# A minibinder on a helix of a DUF4864 protein

The starting design is a 74-residue minibinder that rests its second and third helices against a helix of its target, a DUF4864 domain-containing protein from Rhodobacterales.

Target sequence: MQFLSLFAAAALGIGALTLPGPALAEISAEMRVALQGAMLSYVDSVLVDGAYTYLDPTADEMRTVYPANVHPMIVTVGDDYFVCSEMVTETGEQVTADFLVREVEGEWTVVQALLNDRASLETAMSKDM

Starting binder: MKEEVKRELRRMLKKYDGRYEKLIFIVLDALEFSDDALKVVEAAYEFAKSRGKGKKGRNFRRDLERLIEEIKRN

The two are predicted to dock like this:
Amino acid sequence: MQFLSLFAAAALGIGALTLPGPALAEISAEMRVALQGAMLSYVDSVLVDGAYTYLDPTADEMRTVYPANVHPMIVTVGDDYFVCSEMVTETGEQVTADFLVREVEGEWTVVQALLNDRASLETAMSKDM
Amino acid sequence: MKEEVKRELRRMLKKYDGRYEKLIFIVLDALEFSDDALKVVEAAYEFAKSRGKGKKGRNFRRDLERLIEEIKRN
């Protein structure tokens, strides 16, 4: 609940997740740049004609979304980092986009993308407390 | 000093769009979590160093280098 309500505010008022204050202090500013940069690099590499198409777990169908100008938030599950952002449909519906980022051979790399599946991330976060 | 760096980054927004504009916003946000502007801008430079092979990518890295040099002088 706290993450859903605060995510919108931090992401220009739309779907923002906000980490509790002390957790934000534990992720260095340098790390924030590296993690969010990895997300940007991944998204740029997977767009086709500016669009991203994914299999939506709630609708059981392919959906097409576009990057939004949203300031992503970073959350942790154990030692893993997720860069939490949003994308939009052609009609302006917001779709959550959460990226697991790990260091692979010395480079921060997106290794999993959760589209429209913020609920699974939130469940994992609650079990990790 | 940090406010001067923010002003330069916002000035850069007039030159860039797409991925570079998004990276500038990432740096501006990261500056809210650090008083060490040099470390933050250097992290952005390390990300940008191997990415963006066109003219815009080269100009972006050069603008970041210039900003880093300016920070070091102050």

On binder helix 2, I26 lies against target V33, Q36 and L40, while K22, A30 and F33 meet target L40, A29 and R32, respectively. On helix 3, K39, A43 and F47 follow the target surface from E30 to S41. Polar links surround this patch.

All structures here are modeled, so every effect on binding is a prediction rather than a measurement. Each round edits the parent sequence, the best binder so far.

## The polar rim

Round 1 makes D29Y, replacing a helix 2 aspartate that hydrogen-bonds to target H71. The predicted effect is a looser hold. No reliable pose emerges, perhaps because a bulky ring cannot stand in for the short polar link.

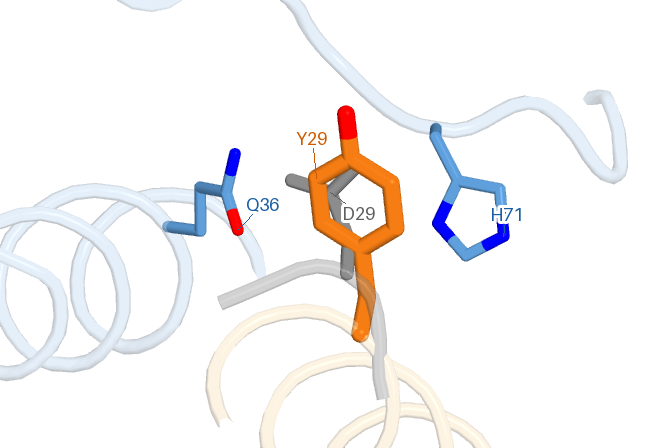
D29Y near target Q36 and H71, with the old side chain gray, the new one orange and target residues blue. Throughout, dashed lines are the polar contacts of just the one model drawn; only those that persist from model to model count as bonds in the text.

Round 2 makes F25N at a helix 2 position without a lasting target contact. Following this edit, the target is expected to be bound about as well as before, and the parent sequence stays. Asparagine also finds no steady partner, suggesting that the position contributes little.

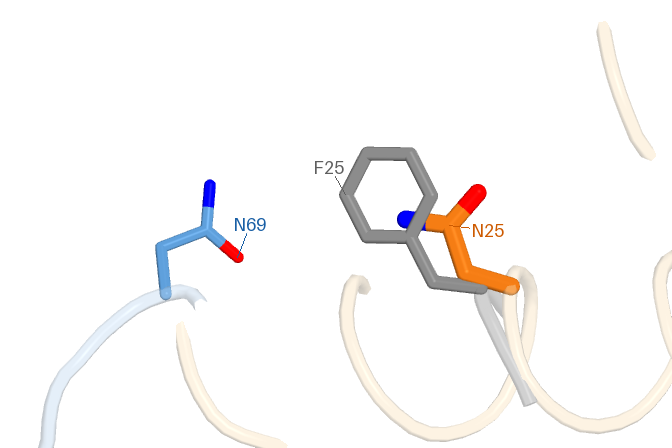
F25N beside target N69.

Round 3 makes R19K+R51A. R19 on helix 2 forms a salt bridge with target D44, and the loop residue R51 forms one with target E107. If both edits are made, the binder is predicted to bind far better, and the pair is carried forward. K19 keeps the bridge and also packs against target D44, while A51 has no stable contact. Lysine may fit the aspartate more snugly, but neither edit is tested alone.

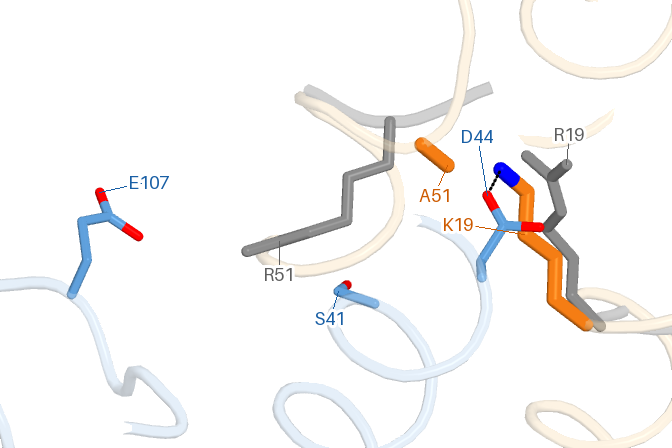
R19K+R51A with target S41, D44 and E107.

## Around target A29, E30 and V33

Round 4 makes V40G on helix 3, where valine grazes target A29, E30 and V33. With glycine in place, predicted binding falls sharply. The binder shifts: A30 and S34 gain packing on target R32 and A29, but K19 loses target D44 and L23 loses target L40. Valine probably supports the helix and its seating.

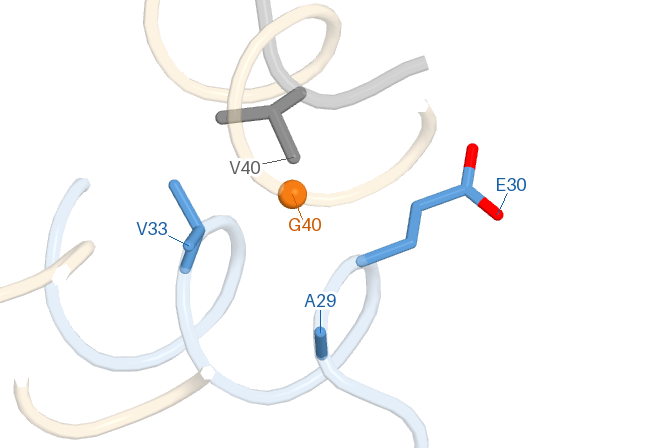
V40G with target A29, E30 and V33.

Round 5 makes L23V+A44S. L23 on helix 2 rests against target L40, and A44 on helix 3 just reaches target V33. The computed hold is much looser. V23 only brushes target L40, and the contact of S44 remains faint. Shorter reach or added polarity in a nonpolar patch could be responsible.

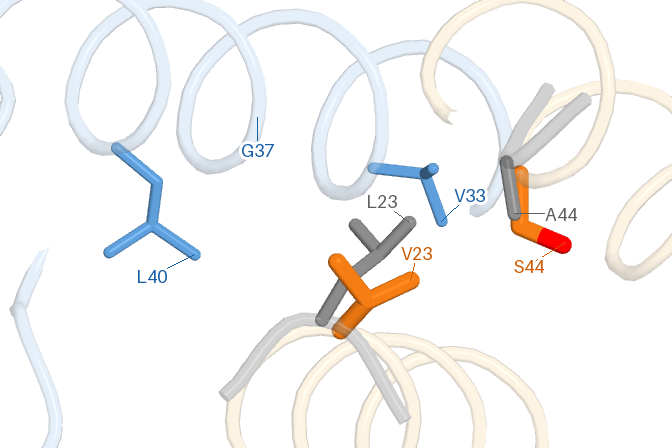
L23V+A44S with target V33, G37 and L40.

Round 6 makes K39N, replacing a helix 3 lysine that lies against target E30. Following this edit, the target is predicted to be bound less well than by the parent sequence. Asparagine hardly reaches the glutamate, so lysine's length, and possibly its positive charge, seems useful.

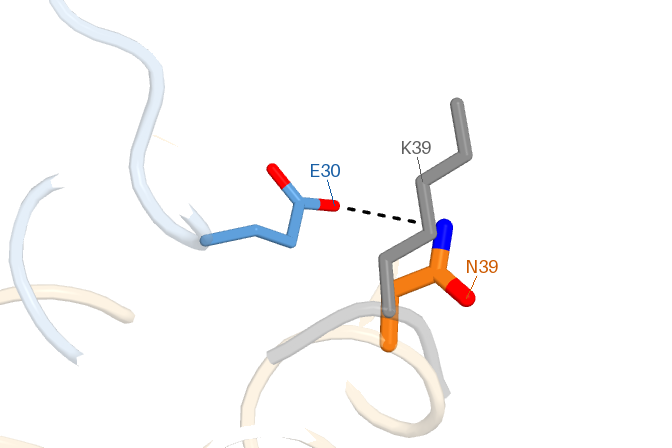
K39N beside target E30.

Round 7 makes S34Q in the loop between helices 2 and 3, where serine skims target A29. If this edit is made, the binder is expected to bind far worse. Glutamine packs against target A29 and hydrogen-bonds to target E30, gains that do not explain the loss.

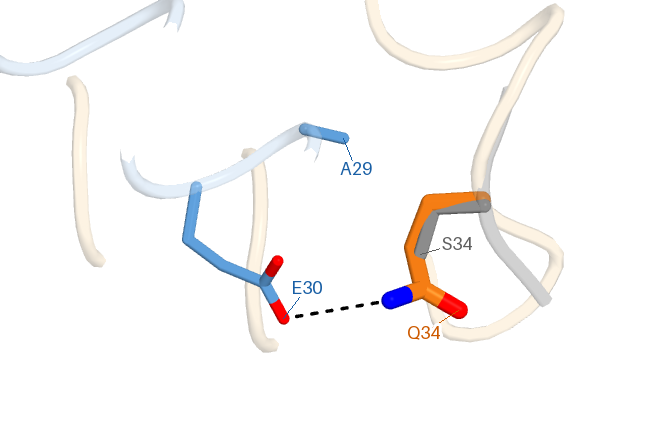
S34Q with target A29 and E30.

Round 8 makes D29L+A43W. In the current parent sequence, D29 only grazes target H71, while A43 nestles against target E30 and V33. With the pair in place, predicted binding falls steeply. The binder cannot be placed with confidence. Tryptophan may be too large for the site, although losing the aspartate could also matter.

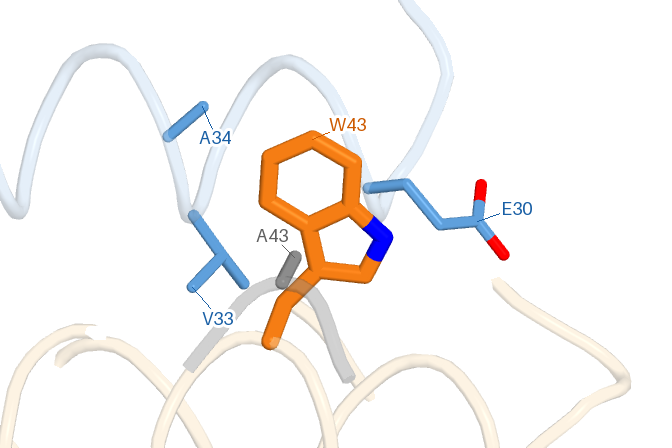
A43W with target E30, V33 and A34.

Round 9 makes A43R, changing only that alanine against target E30 and V33. The modeled hold is much looser. Arginine lies on target V33 and A34 and gives up E30, despite their opposite charges. A close approach of the helices, leaving room for only a small side chain, would fit both this and the tryptophan result.

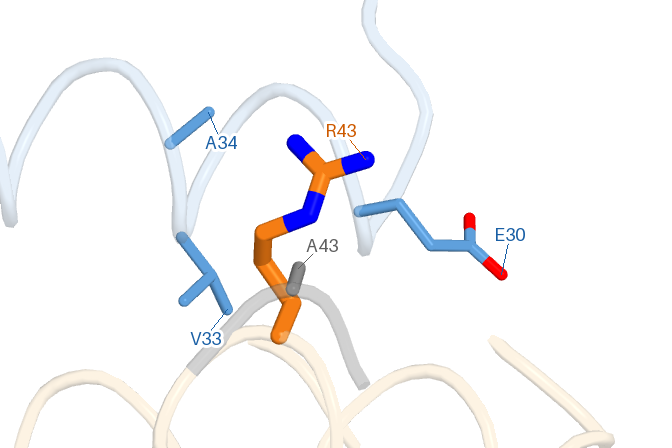
A43R with target E30, V33 and A34.

## The flanks of the central patch

Round 10 makes L23V+D29L, altering the packing on target L40 and the light contact with target H71. Following these edits, the target is expected to be bound far worse than by the parent sequence. No dependable pose is found. Both edits have appeared in other unfavorable pairs, and their shares cannot be separated.

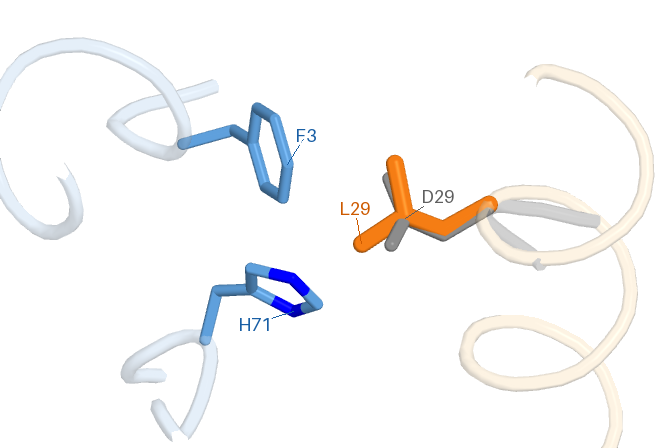
D29L with target F3 and H71, the variant overlaid on the earlier design's pose.

Round 11 makes L23R+S34N, replacing the leucine against target L40 and the serine near target A29. If both edits are made, the binder is predicted to bind far worse. Its position becomes uncertain. A charge in the nonpolar patch is a plausible cause, but the loop edit may contribute.

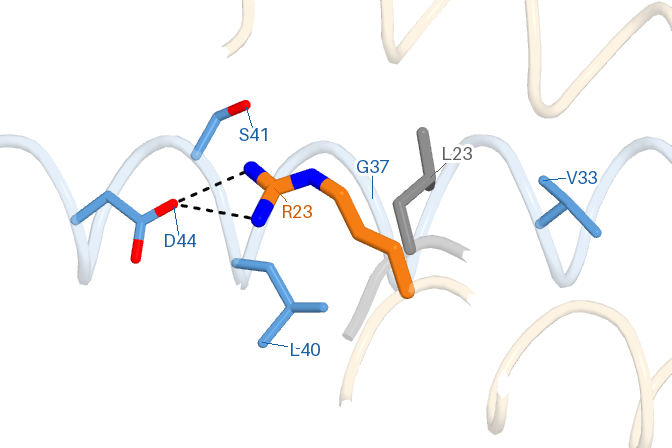
L23R with target V33, G37, L40, S41 and D44.

Round 12 makes I26K+D29V. Binder I26 spans target V33, Q36 and L40, while D29 brushes target H71. With these edits in place, computed binding drops greatly. The model offers no trustworthy pose. Burying lysine would probably be costly, though that effect is mixed with the loss of aspartate.

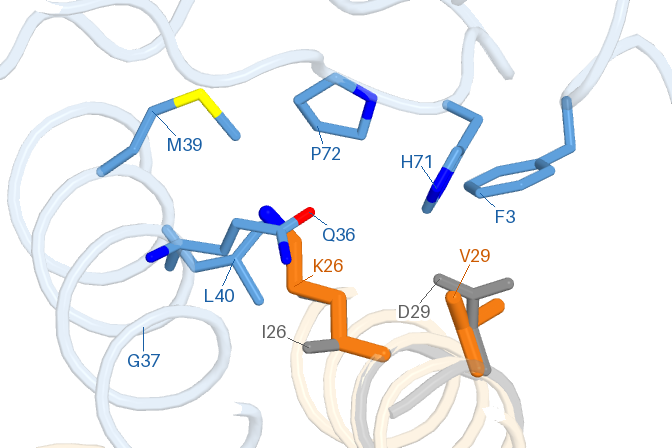
I26K+D29V overlaid on the earlier design's pose, with target residues including Q36, L40 and H71.

Round 13 makes A44I, where alanine lightly touches target V33. The predicted hold is far looser. Isoleucine packs against that valine, and binder F47 trades target S41 for target A34. The added bulk may disturb neighboring packing more than its own contact repays.

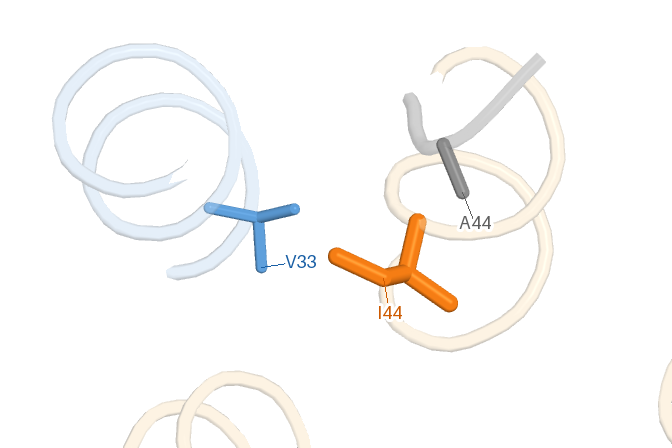
A44I beside target V33.

Round 14 makes S34L+K39N, changing the serine that skims target A29 and the lysine along target E30. Following this pair, the target is predicted to be bound much less well, and the pose is unresolved. K39N alone costs less, so leucine probably adds to the damage, consistent with a loop that prefers a small residue.

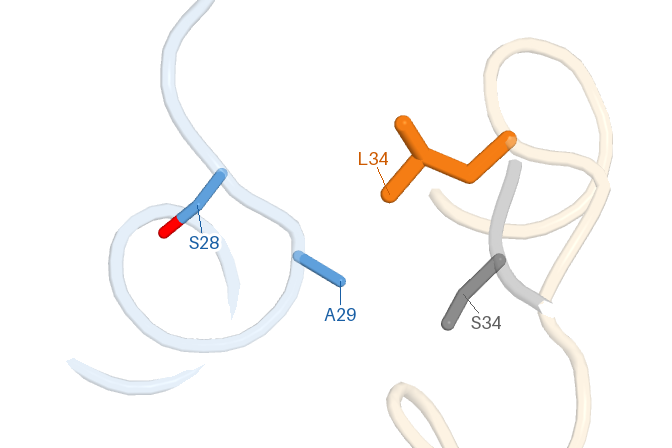
S34L with target S28 and A29.

## Helix 2 over target Q36 and L40

Round 15 makes K22V+D29M. Binder K22 leans on target L40, and D29 just reaches target H71. If both edits are made, the binder is expected to bind far worse. Yet V22 meets target L40 and N69, M29 packs against target H71, and I26 gains target P72. The extra packing does not explain the result; the removal of charged groups might.

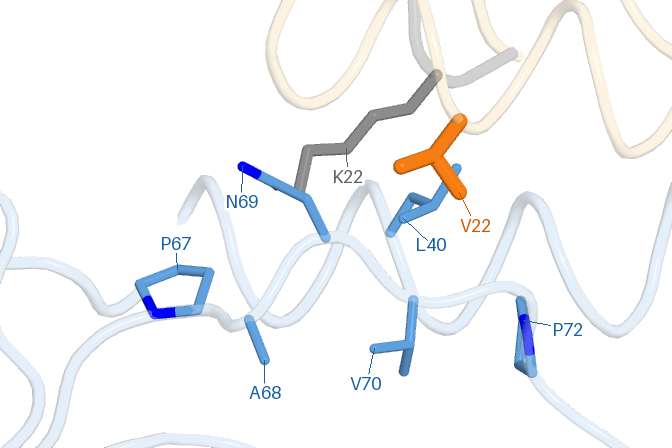
K22V with target L40, P67, A68, N69, V70 and P72.

Round 16 makes I26Q at the isoleucine covering target V33, Q36 and L40. With glutamine in place, predicted binding falls sharply. It touches and hydrogen-bonds to target Q36 but loses target V33 and L40. The bond apparently cannot repay the lost hydrophobic contact.

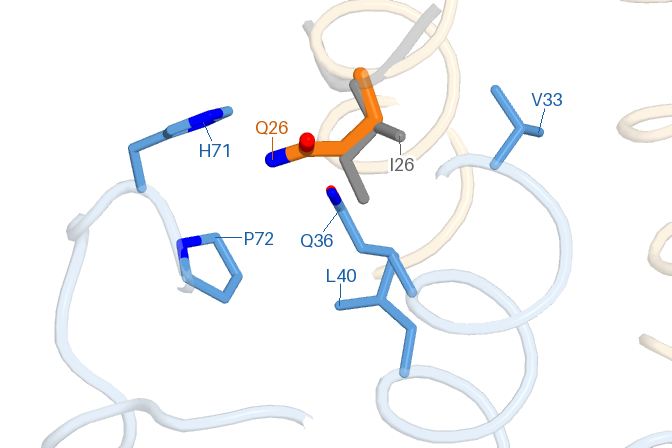
I26Q with target V33, Q36, L40, H71 and P72.

Round 17 makes I26L, exchanging the same residue for its isomer. The computed hold is looser. Leucine lies against target Q36 and P72, again leaving target V33 and L40. The milder penalty compared with glutamine suggests that nonpolar character helps, while isoleucine's branching supplies the fit.

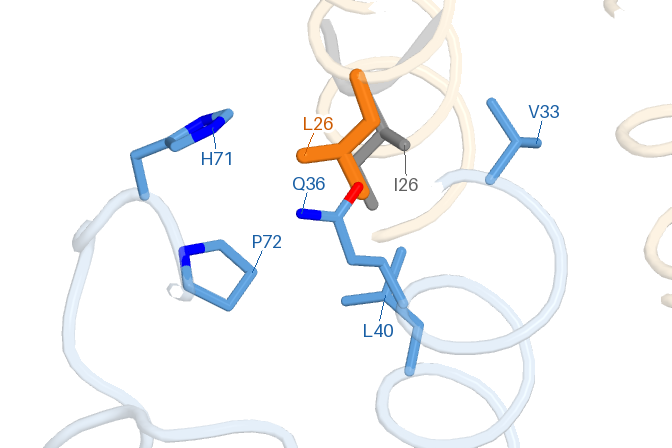
I26L with target V33, Q36, L40, H71 and P72.

## Around target G37 and S41

Round 18 makes F47V on helix 3, where the ring covers target G37, L40 and S41. Following this edit, the target is predicted to be bound better, and V47 joins the parent sequence. Valine keeps only target G37, and binder L23 loses its packing on target L40. Contacts alone do not explain the gain, though a compact side chain may sit more easily over the glycine.

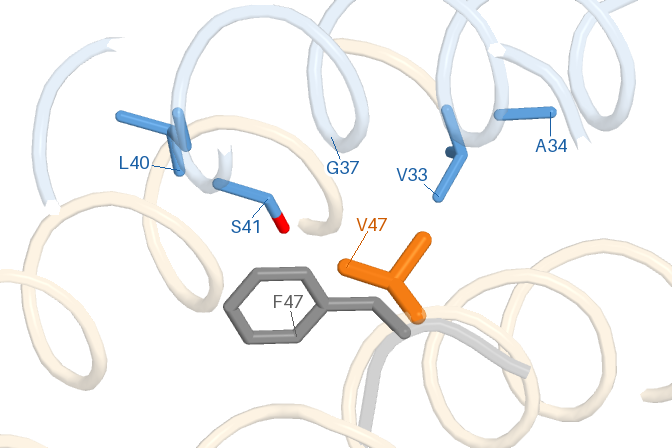
F47V with target V33, A34, G37, L40 and S41.

Round 19 makes A51L at the loop alanine, which has no steady partner on the target. If this edit is made, the binder is expected to bind better, and the leucine is kept. L51 packs against target L40, and binder L23 regains its contact there. Binder K22 now hydrogen-bonds to the backbone of target A68, and binder S50 to target S41. Leucine probably helps enclose target L40 and settle the surrounding interface.

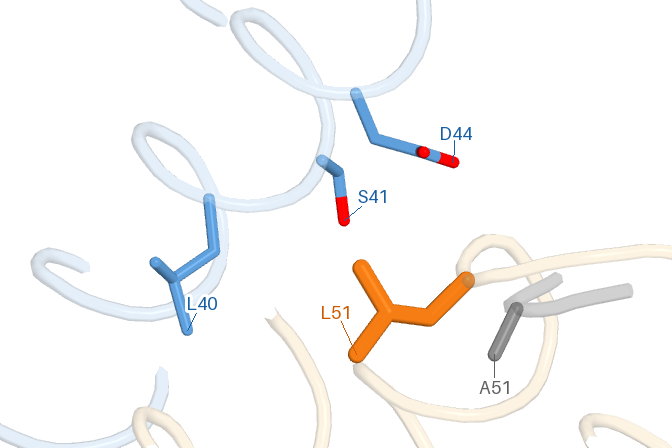
A51L with target L40, S41 and D44.

## The interface as a whole

The best design in the series carries R19K+F47V+R51L and is predicted to bind far better than the start, with a confidently modeled interface.

Final binder: MKEEVKRELRRMLKKYDGKYEKLIFIVLDALEFSDDALKVVEAAYEVAKSLGKGKKGRNFRRDLERLIEEIKRN

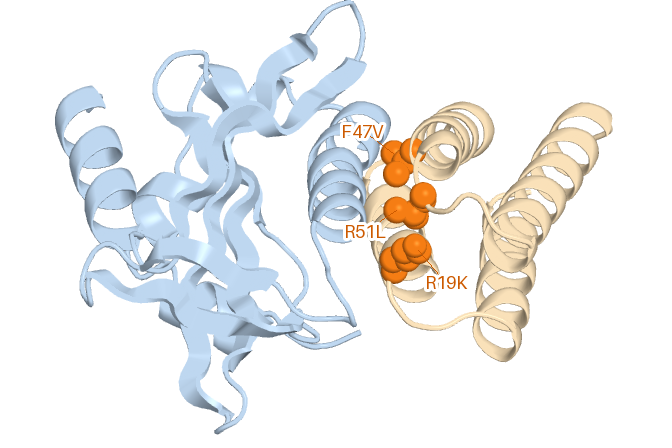
The final complex, with the target pale blue, the binder pale orange and side chains that differ from the start as orange spheres.

The predictions favor a closely fitted nonpolar center: binder I26 across target V33, Q36 and L40, leucines at binder positions 23 and 51 around target L40, and a compact V47 over target G37. Binder V40 appears to support this seating, while alanines at 43 and 44 and serine at 34 outperform the larger residues tried.

At the rim, the favored binder residues are K19 for target D44, K22 for target L40 and the A68 backbone, D29 for target H71, and K39 for target E30. The evidence for binder positions 19, 22 and 23 comes only from paired edits. The models argue against polar or charged groups in the center, glycine at binder position 40, and added bulk at 34, 43 or 44, even when that bulk makes new contacts.